Client: The target is the Imm30 family immunity protein from Nostoc sp.

Target sequence: MNQNNLLAILRQNRLMQTQQQVTDFENALAEIANNPEQQNLSAYHLILDGQCQQPEVMFSLIDFLESFDIEEQIAAFIKVVPQLMINAPEWTKIIHDRILNDDSAFM

Starting minibinder sequence: SEAIREALDAALDELEDIVKEALEKGEEPNPDELSEVFEKRFKAMKEVKPELAGLSDEEIKKILDEELETFREELKEAIEKAKKAKEAKQ

Modelled complex:
């Protein structure tokens, strides 16, 4: 399944109001993680949603974002920060704290 | 680096406040205040992507104007959604 279809599945299910939405989100995320595409890194950030009912699953998305090279993650994050503050302000602050206060970000 | 962190910290805090106030009040933010935040954010981007140092002042202004226009349209949509949500609850 191509990345655009997988991203659409993530967007459609990110509120996680039902177990089916959680399952569909987790399956799509696992497929993306098996074949990650760095050119989509900003789009992966934009999946974050402050209204998600299952924050532990949303943390799995954050763990995936952090699997990329730190400079690439920082650049992609900065690019979409304004949009993230509209849709996911609390998640945005969490990512900021994790990637810019990490000792590896100073290396 | 420390410079990236300082620039982004300020920009994030200011942007969070701007967006929260806009959604609560149903009003678009002060354009000068928003422009200043986007300039701070661009500074952080330049620290991460050194190739941006080669851009002219005119190229940078064009990039910022386009990003601001896109953001204002998206924020305007979010403001309208927030208004409709409040009306539906009444």
């Amino acid at each position: 399944m191509n990345q655009n279809n997988l991203l659409a599945i993530l967007r459609q299910n990110r509120l996680m109001q039902t177990q089916q939405q959680v399952t569909d989100f987790e399956n799509a995320l696992a497929e993306i993680a098996n074949n990650p595409e760095q050119q989509n890194l900003s789009a992966y950030h934009l999946i974050l949603d402050g209204q998600c009912q299952q924050p532990e699953v949303m943390f799995s998305l954050i763990d995936f974002l952090e699997s990329f090279d730190i400079e690439e993650q920082i650049a992609a994050f900065i690019k979409v920060v304004p949009q993230l503050m509209i849709n996911a302000p609390e998640w945005t602050k969490i990512i900021h704290d994790r990637i810019l206060n990490d000792d590896s970000a100073f290396m | 680096s420390e410079a990236i962190r300082e620039a982004l910290d300020a920009a994030l805090d200011e942007l969070e406040d701007i967006v929260k106030e806009a959604l609560e009040k149903g009003e678009e933010p002060n354009p000068d205040e928003l422009s200043e935040v986007f300039e701070k954010r661009f500074k952080a981007m330049k620290e991460v992507k050194p190739e941006l140092a080669g851009l002219s002042d005119e190229e940078i202004k064009k990039i910022l104007d386009e990003e601001l226009e896109t953001f204002r349209e998206e924020l305007k949509e979010a403001i309208e959604k927030a208004k409709k949500a409040k009306e539906a609850k009444q």

Consultant: All the structures and binding effects here are computational predictions, not experimental measurements.

Client: With the starting binder as the template, what is the impact of E16L?

Consultant: Predicted binding strength decreases sharply. E16, in the binder's first helix, rests against target M85 and K93 and forms a salt bridge with the lysine. Leucine cannot pair with that charge and only grazes M85. The binder shifts, and its L8 loses target F77, I78 and H96, suggesting that the salt bridge helps position the helix.

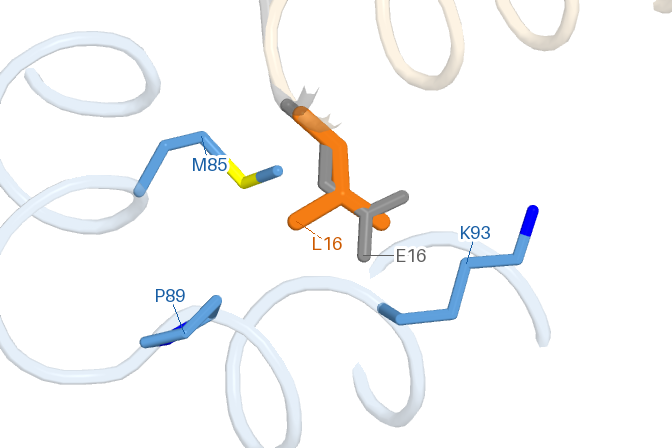
E16L beside target M85, P89 and K93, with the old side chain gray, the new one orange and target residues blue. Dashes in these pictures mark polar contacts in a single prediction; the text follows the consensus of the predictions, so the two can differ.

Client: Does the F71M variant bind more tightly than the template?

Consultant: No, it is predicted to bind far less tightly. F71, in binder helix 4, lies against target P82 and I86. With methionine, the binder has no reliable placement on the target. Both residues are hydrophobic, so the ring's shape and rigidity probably matter.

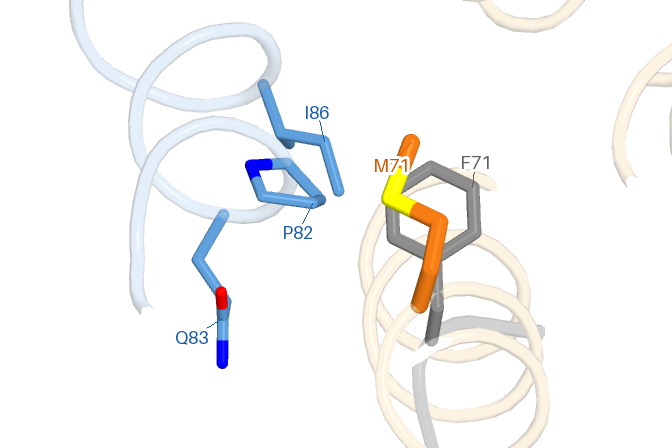
F71M with target P82, Q83 and I86.

Client: Does L75A impair binding?

Consultant: Yes, modelled binding is impaired. L75, also in binder helix 4, presses against target I86, which alanine scarcely reaches. The shorter side chain likely leaves this hydrophobic spot less well covered.

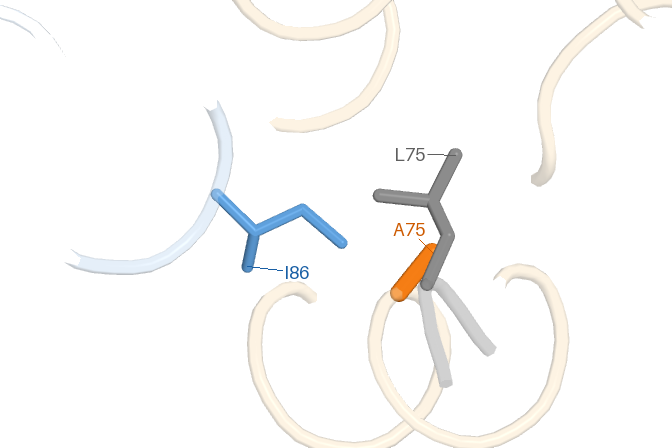
L75A beside target I86.

Client: What do S1R and L15I do together?

Consultant: Computed binding strength falls steeply. S1, at the binder's tip, only brushes target A105 and F106, while L15 in helix 1 nestles against target V81, P82 and M85. The variant's position is too uncertain to assign new contacts. Isoleucine branches closer to the backbone and may fit that patch poorly, but this pair cannot show which edit is responsible.

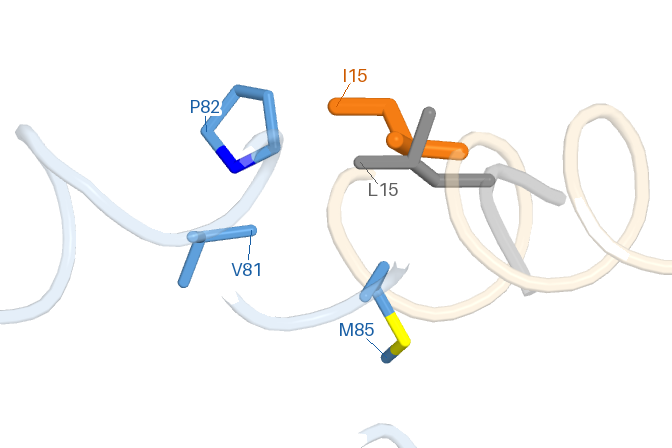
L15I with target V81, P82 and M85, the variant overlaid on the template's pose.

Client: Does the I4E variant hold the target more tightly than the template does?

Consultant: No, much less tightly, according to the prediction. Neither residue at this helix 1 position makes a steady target contact, so direct contacts don't explain it. Nearby, however, binder R5 loses target F106, and binder L8 loses target F77 and I78. A charge near this hydrophobic surface may unsettle the start of the helix.

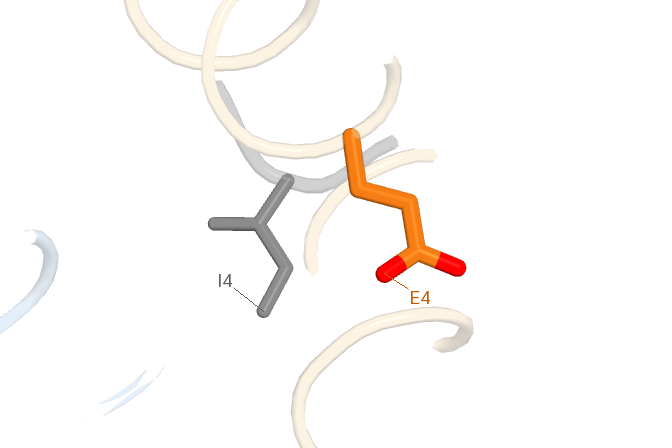
I4E with the template overlaid on the new pose and no target residue near enough to draw.

Client: Does combining E74K and L75F impair binding?

Consultant: Yes, predicted binding is severely impaired. In binder helix 4, E74 hydrogen-bonds to target Q83 and L75 covers target I86. With one charge reversed and a bulky ring next door, no trustworthy binding arrangement emerges. Either edit, or both, could be the cause.

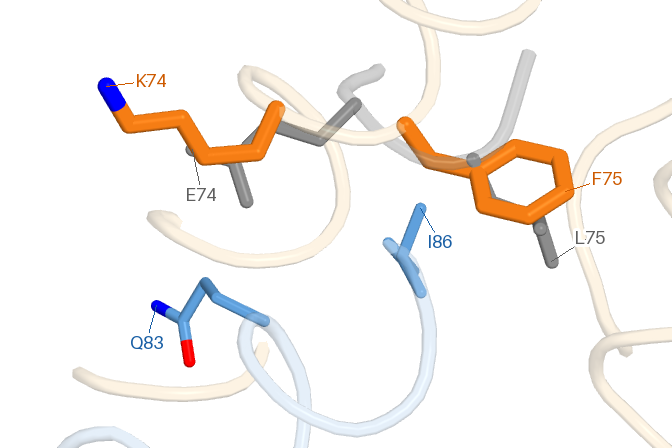
E74K and L75F with target Q83 and I86.

Client: How does E74V affect binding strength?

Consultant: It is expected to decrease greatly. Valine trades the hydrogen bond to target Q83 for packing against target I86. Binder T70 now meets Q83, but binder L8 loses target F77 and H96, and binder L15 loses target M85. The new helix 4 contacts seem to come at the expense of helix 1.

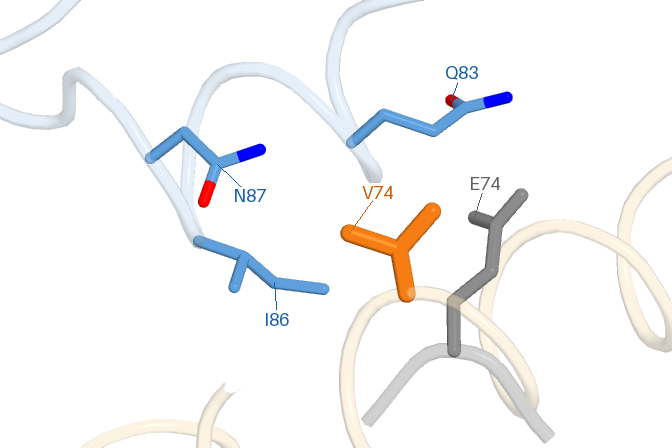
E74V beside target Q83, I86 and N87.

Client: Is the L8I variant a tighter binder than the template?

Consultant: No, its predicted binding is far weaker. L8 in binder helix 1 fits against target F77, I78 and H96, whereas isoleucine meets target L100 instead. Binder L12 also loses target M85, and binder M45 loses target A75. These side chains are the same size, which points to branching as the problem.

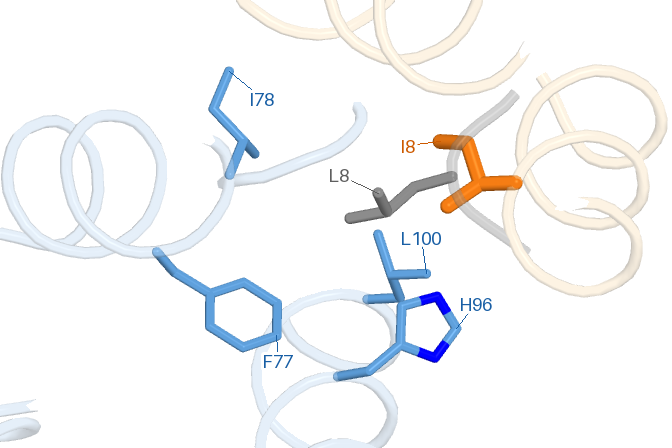
L8I among target F77, I78, H96 and L100.

Client: Do L15I and E74F together impair binding?

Consultant: Yes, heavily, in the prediction. The template uses L15 against target V81, P82 and M85, and E74 to hydrogen-bond with target Q83, which a phenylalanine side chain cannot do. This variant cannot be placed with confidence. Both variants containing L15I fare badly, but neither isolates it.

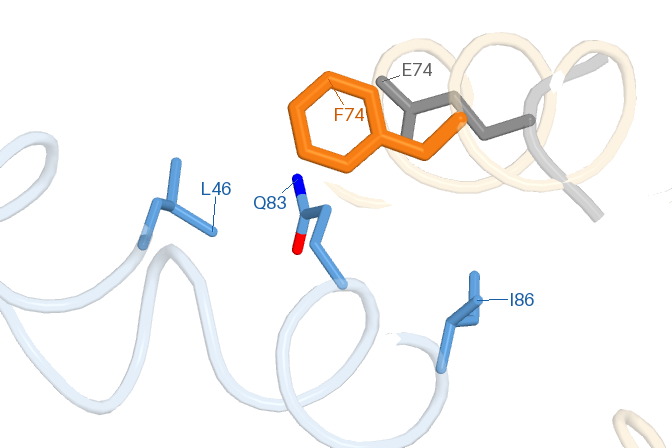
E74F with target L46, Q83 and I86.

Client: What is the impact of F71V?

Consultant: Modelled binding strength decreases. Valine keeps target P82 but touches Q83 instead of I86. Binder L8, D9 and L12 also lose their packing against target F77, H96 and V81, respectively. The setback is milder than with methionine, yet both suggest that the ring spans target P82 and I86 better than these aliphatic chains.

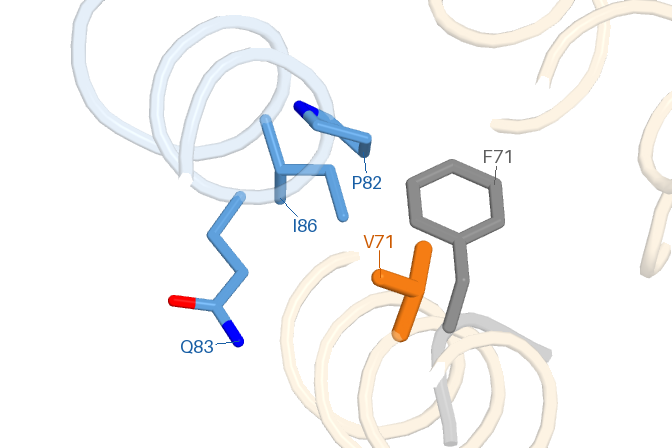
F71V beside target P82, Q83 and I86.

Client: Does the R41E variant bind more tightly than the template?

Consultant: No, it is expected to bind far less tightly. R41, in binder helix 2, hydrogen-bonds to the backbone of target I78 and K79 and leans on I78 and P82. Glutamate leaves the binder without a dependable pose, plausibly because it is shorter and cannot donate hydrogen bonds to backbone carbonyls.

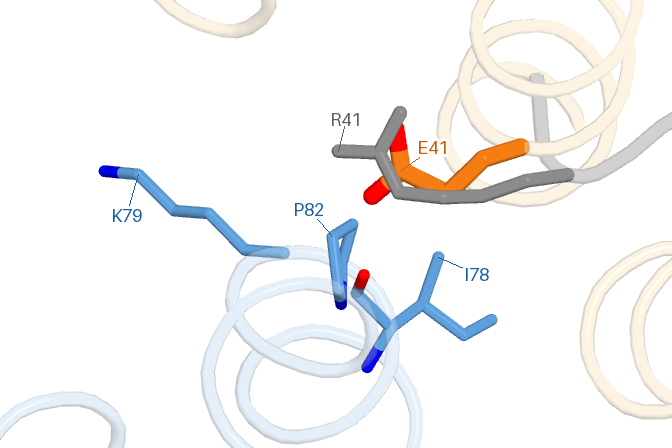
R41E with target I78, K79 and P82.

Client: Does D9T impair binding?

Consultant: No, it improves predicted binding, and this variant becomes the template. In binder helix 1, both aspartate and threonine touch target H96 and hydrogen-bond to it, so the contacts don't explain the gain. Perhaps a neutral hydroxyl is less costly to shield from water than a charged carboxylate.

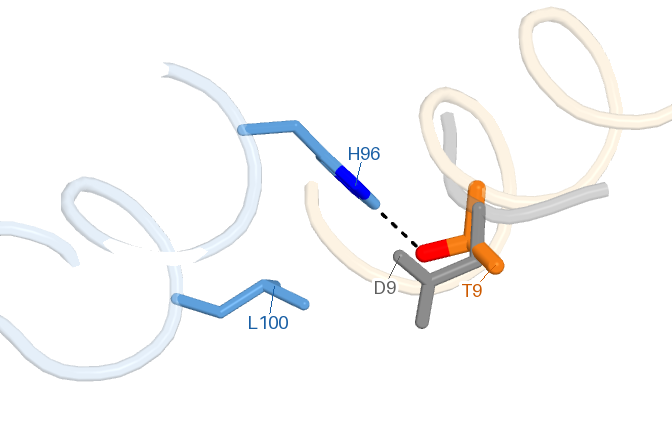
D9T beside target H96 and L100.

Client: What does R41F do to binding strength?

Consultant: Computed binding strength drops sharply. In this template, R41 still bonds to the backbone of target I78 and K79, while lying against V81 and P82. Phenylalanine gives no convincing placement. As with glutamate, the side chain has no hydrogen-bond donor, and hydrophobic bulk apparently cannot compensate.

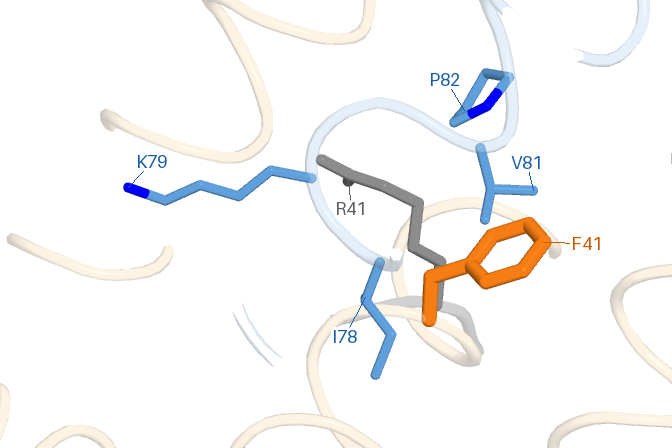
R41F with target I78, K79, V81 and P82.

Client: Does the F38W variant grip the target more tightly than the template?

Consultant: No, its modelled grip is much weaker. F38 in binder helix 2 sits against target P82, and with tryptophan the binding geometry becomes uncertain. The larger ring may crowd the proline or disturb the binder's own packing.

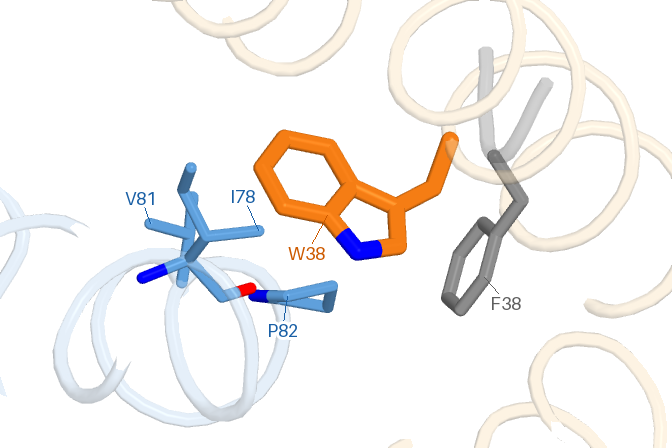
F38W beside target I78, V81 and P82.

Client: Is binding impaired by K49R?

Consultant: No, it is predicted to improve, so K49R joins D9T in the template. K49, in the loop after binder helix 2, contacts target A75. Arginine keeps that contact and extends to target K79. This brings positive charges close together, but the added packing may outweigh the repulsion.

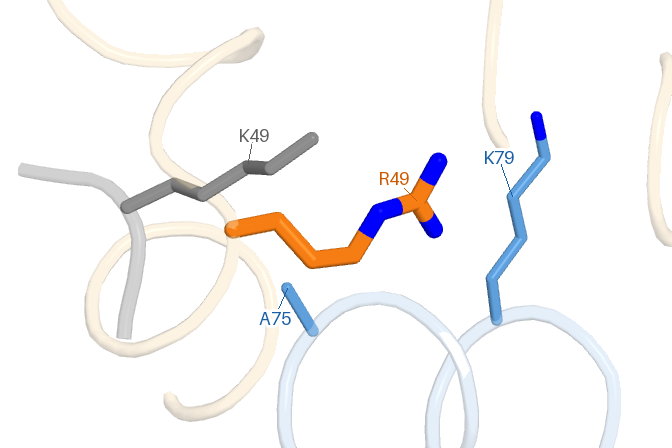
K49R with target A75 and K79.

Client: What effect does E74D have?

Consultant: Predicted binding strength is essentially unaffected, and the template keeps E74. Here the glutamate only skims target Q83 and I86, as does aspartate. Shortening such a lightly engaged side chain while keeping its charge seems to cost little.

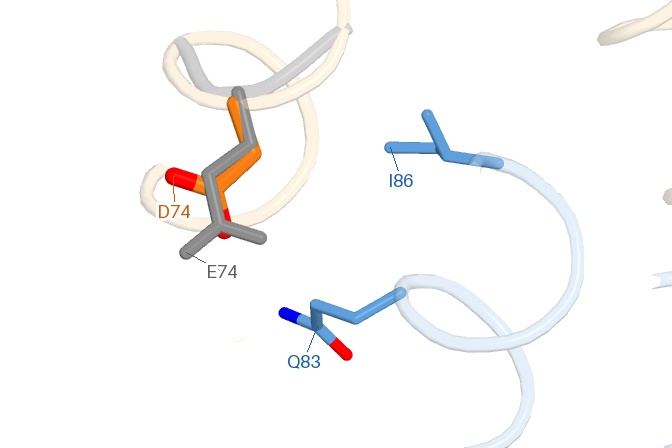
E74D beside target Q83 and I86.

Client: Does a variant with I4F and L12V bind more tightly than the template?

Consultant: Yes, it is predicted to bind more tightly, and both helix 1 edits are kept. I4 touches target F106 in the template, and phenylalanine reaches target I74 and I78 as well. L12 lies against target M85 and H96, whereas valine meets K93 and H96.

Elsewhere, binder R5 gains a hydrogen bond to the backbone of target L100, binder D13 forms a salt bridge with target K93, and binder E16 is no longer near the like charge of target E90. Binder V48 and R49 lose target I74 and A75, respectively. The larger ring and smaller valine may seat the helix better, though neither can be credited alone.

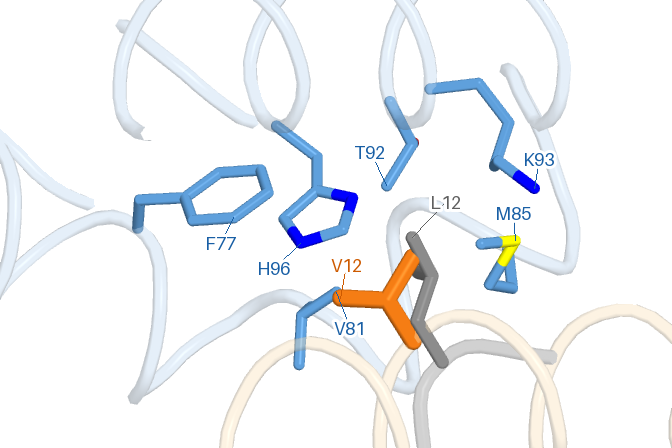
L12V among target F77, V81, M85, T92, K93 and H96.

Client: Which design is best overall?

Consultant: The one carrying I4F, D9T, L12V and K49R. Its predicted binding is far better than the starting binder's, and its interface is modelled with confidence.

Final sequence: SEAFREALTAAVDELEDIVKEALEKGEEPNPDELSEVFEKRFKAMKEVRPELAGLSDEEIKKILDEELETFREELKEAIEKAKKAKEAKQ

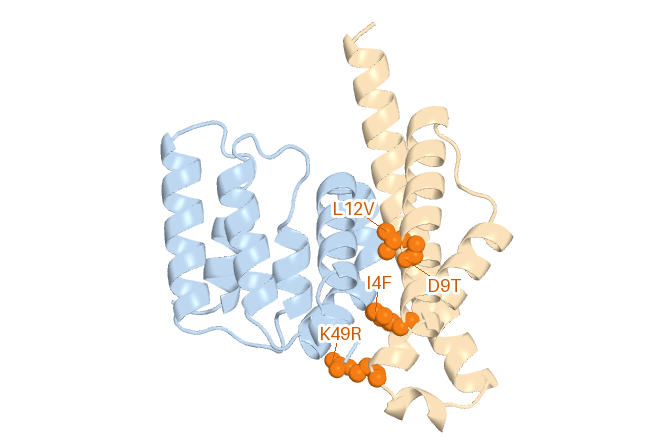
The whole final complex, with the target pale blue, the binder pale orange and side chains that differ from the start as orange spheres.

Client: What does this target want from a binder?

Consultant: The predictions favor closely fitted hydrophobic side chains along the target's helices. In binder helix 1, that means F4 against target I74, I78 and F106, accompanied by V12, with L8 against target I78 and H96 and L15 against target V81 and P82. Binder F38 and F71 supply rings for target P82, while F71 and L75 cover target I86. Binder V19, M45 and V48 add packing, though no variant tests them.

They also favor specific polar partners: arginine at binder position 41 for the backbone of target I78 and K79, threonine at 9 for target H96, and acids at 13 and 16 for target K93. Arginine suits position 49, where it ends up in a salt bridge with target E72, and either acid serves at 74, near target Q83.

The predictions argue against a negative charge at binder position 4, isoleucine at 8, leucine at 16, a larger ring at 38, losing the hydrogen-bond donor at 41 or the ring at 71, valine at 74, and shortening 75 to alanine. They favor keeping the polar anchors and matching the shape of each hydrophobic patch, where even a swap between similar side chains can be costly.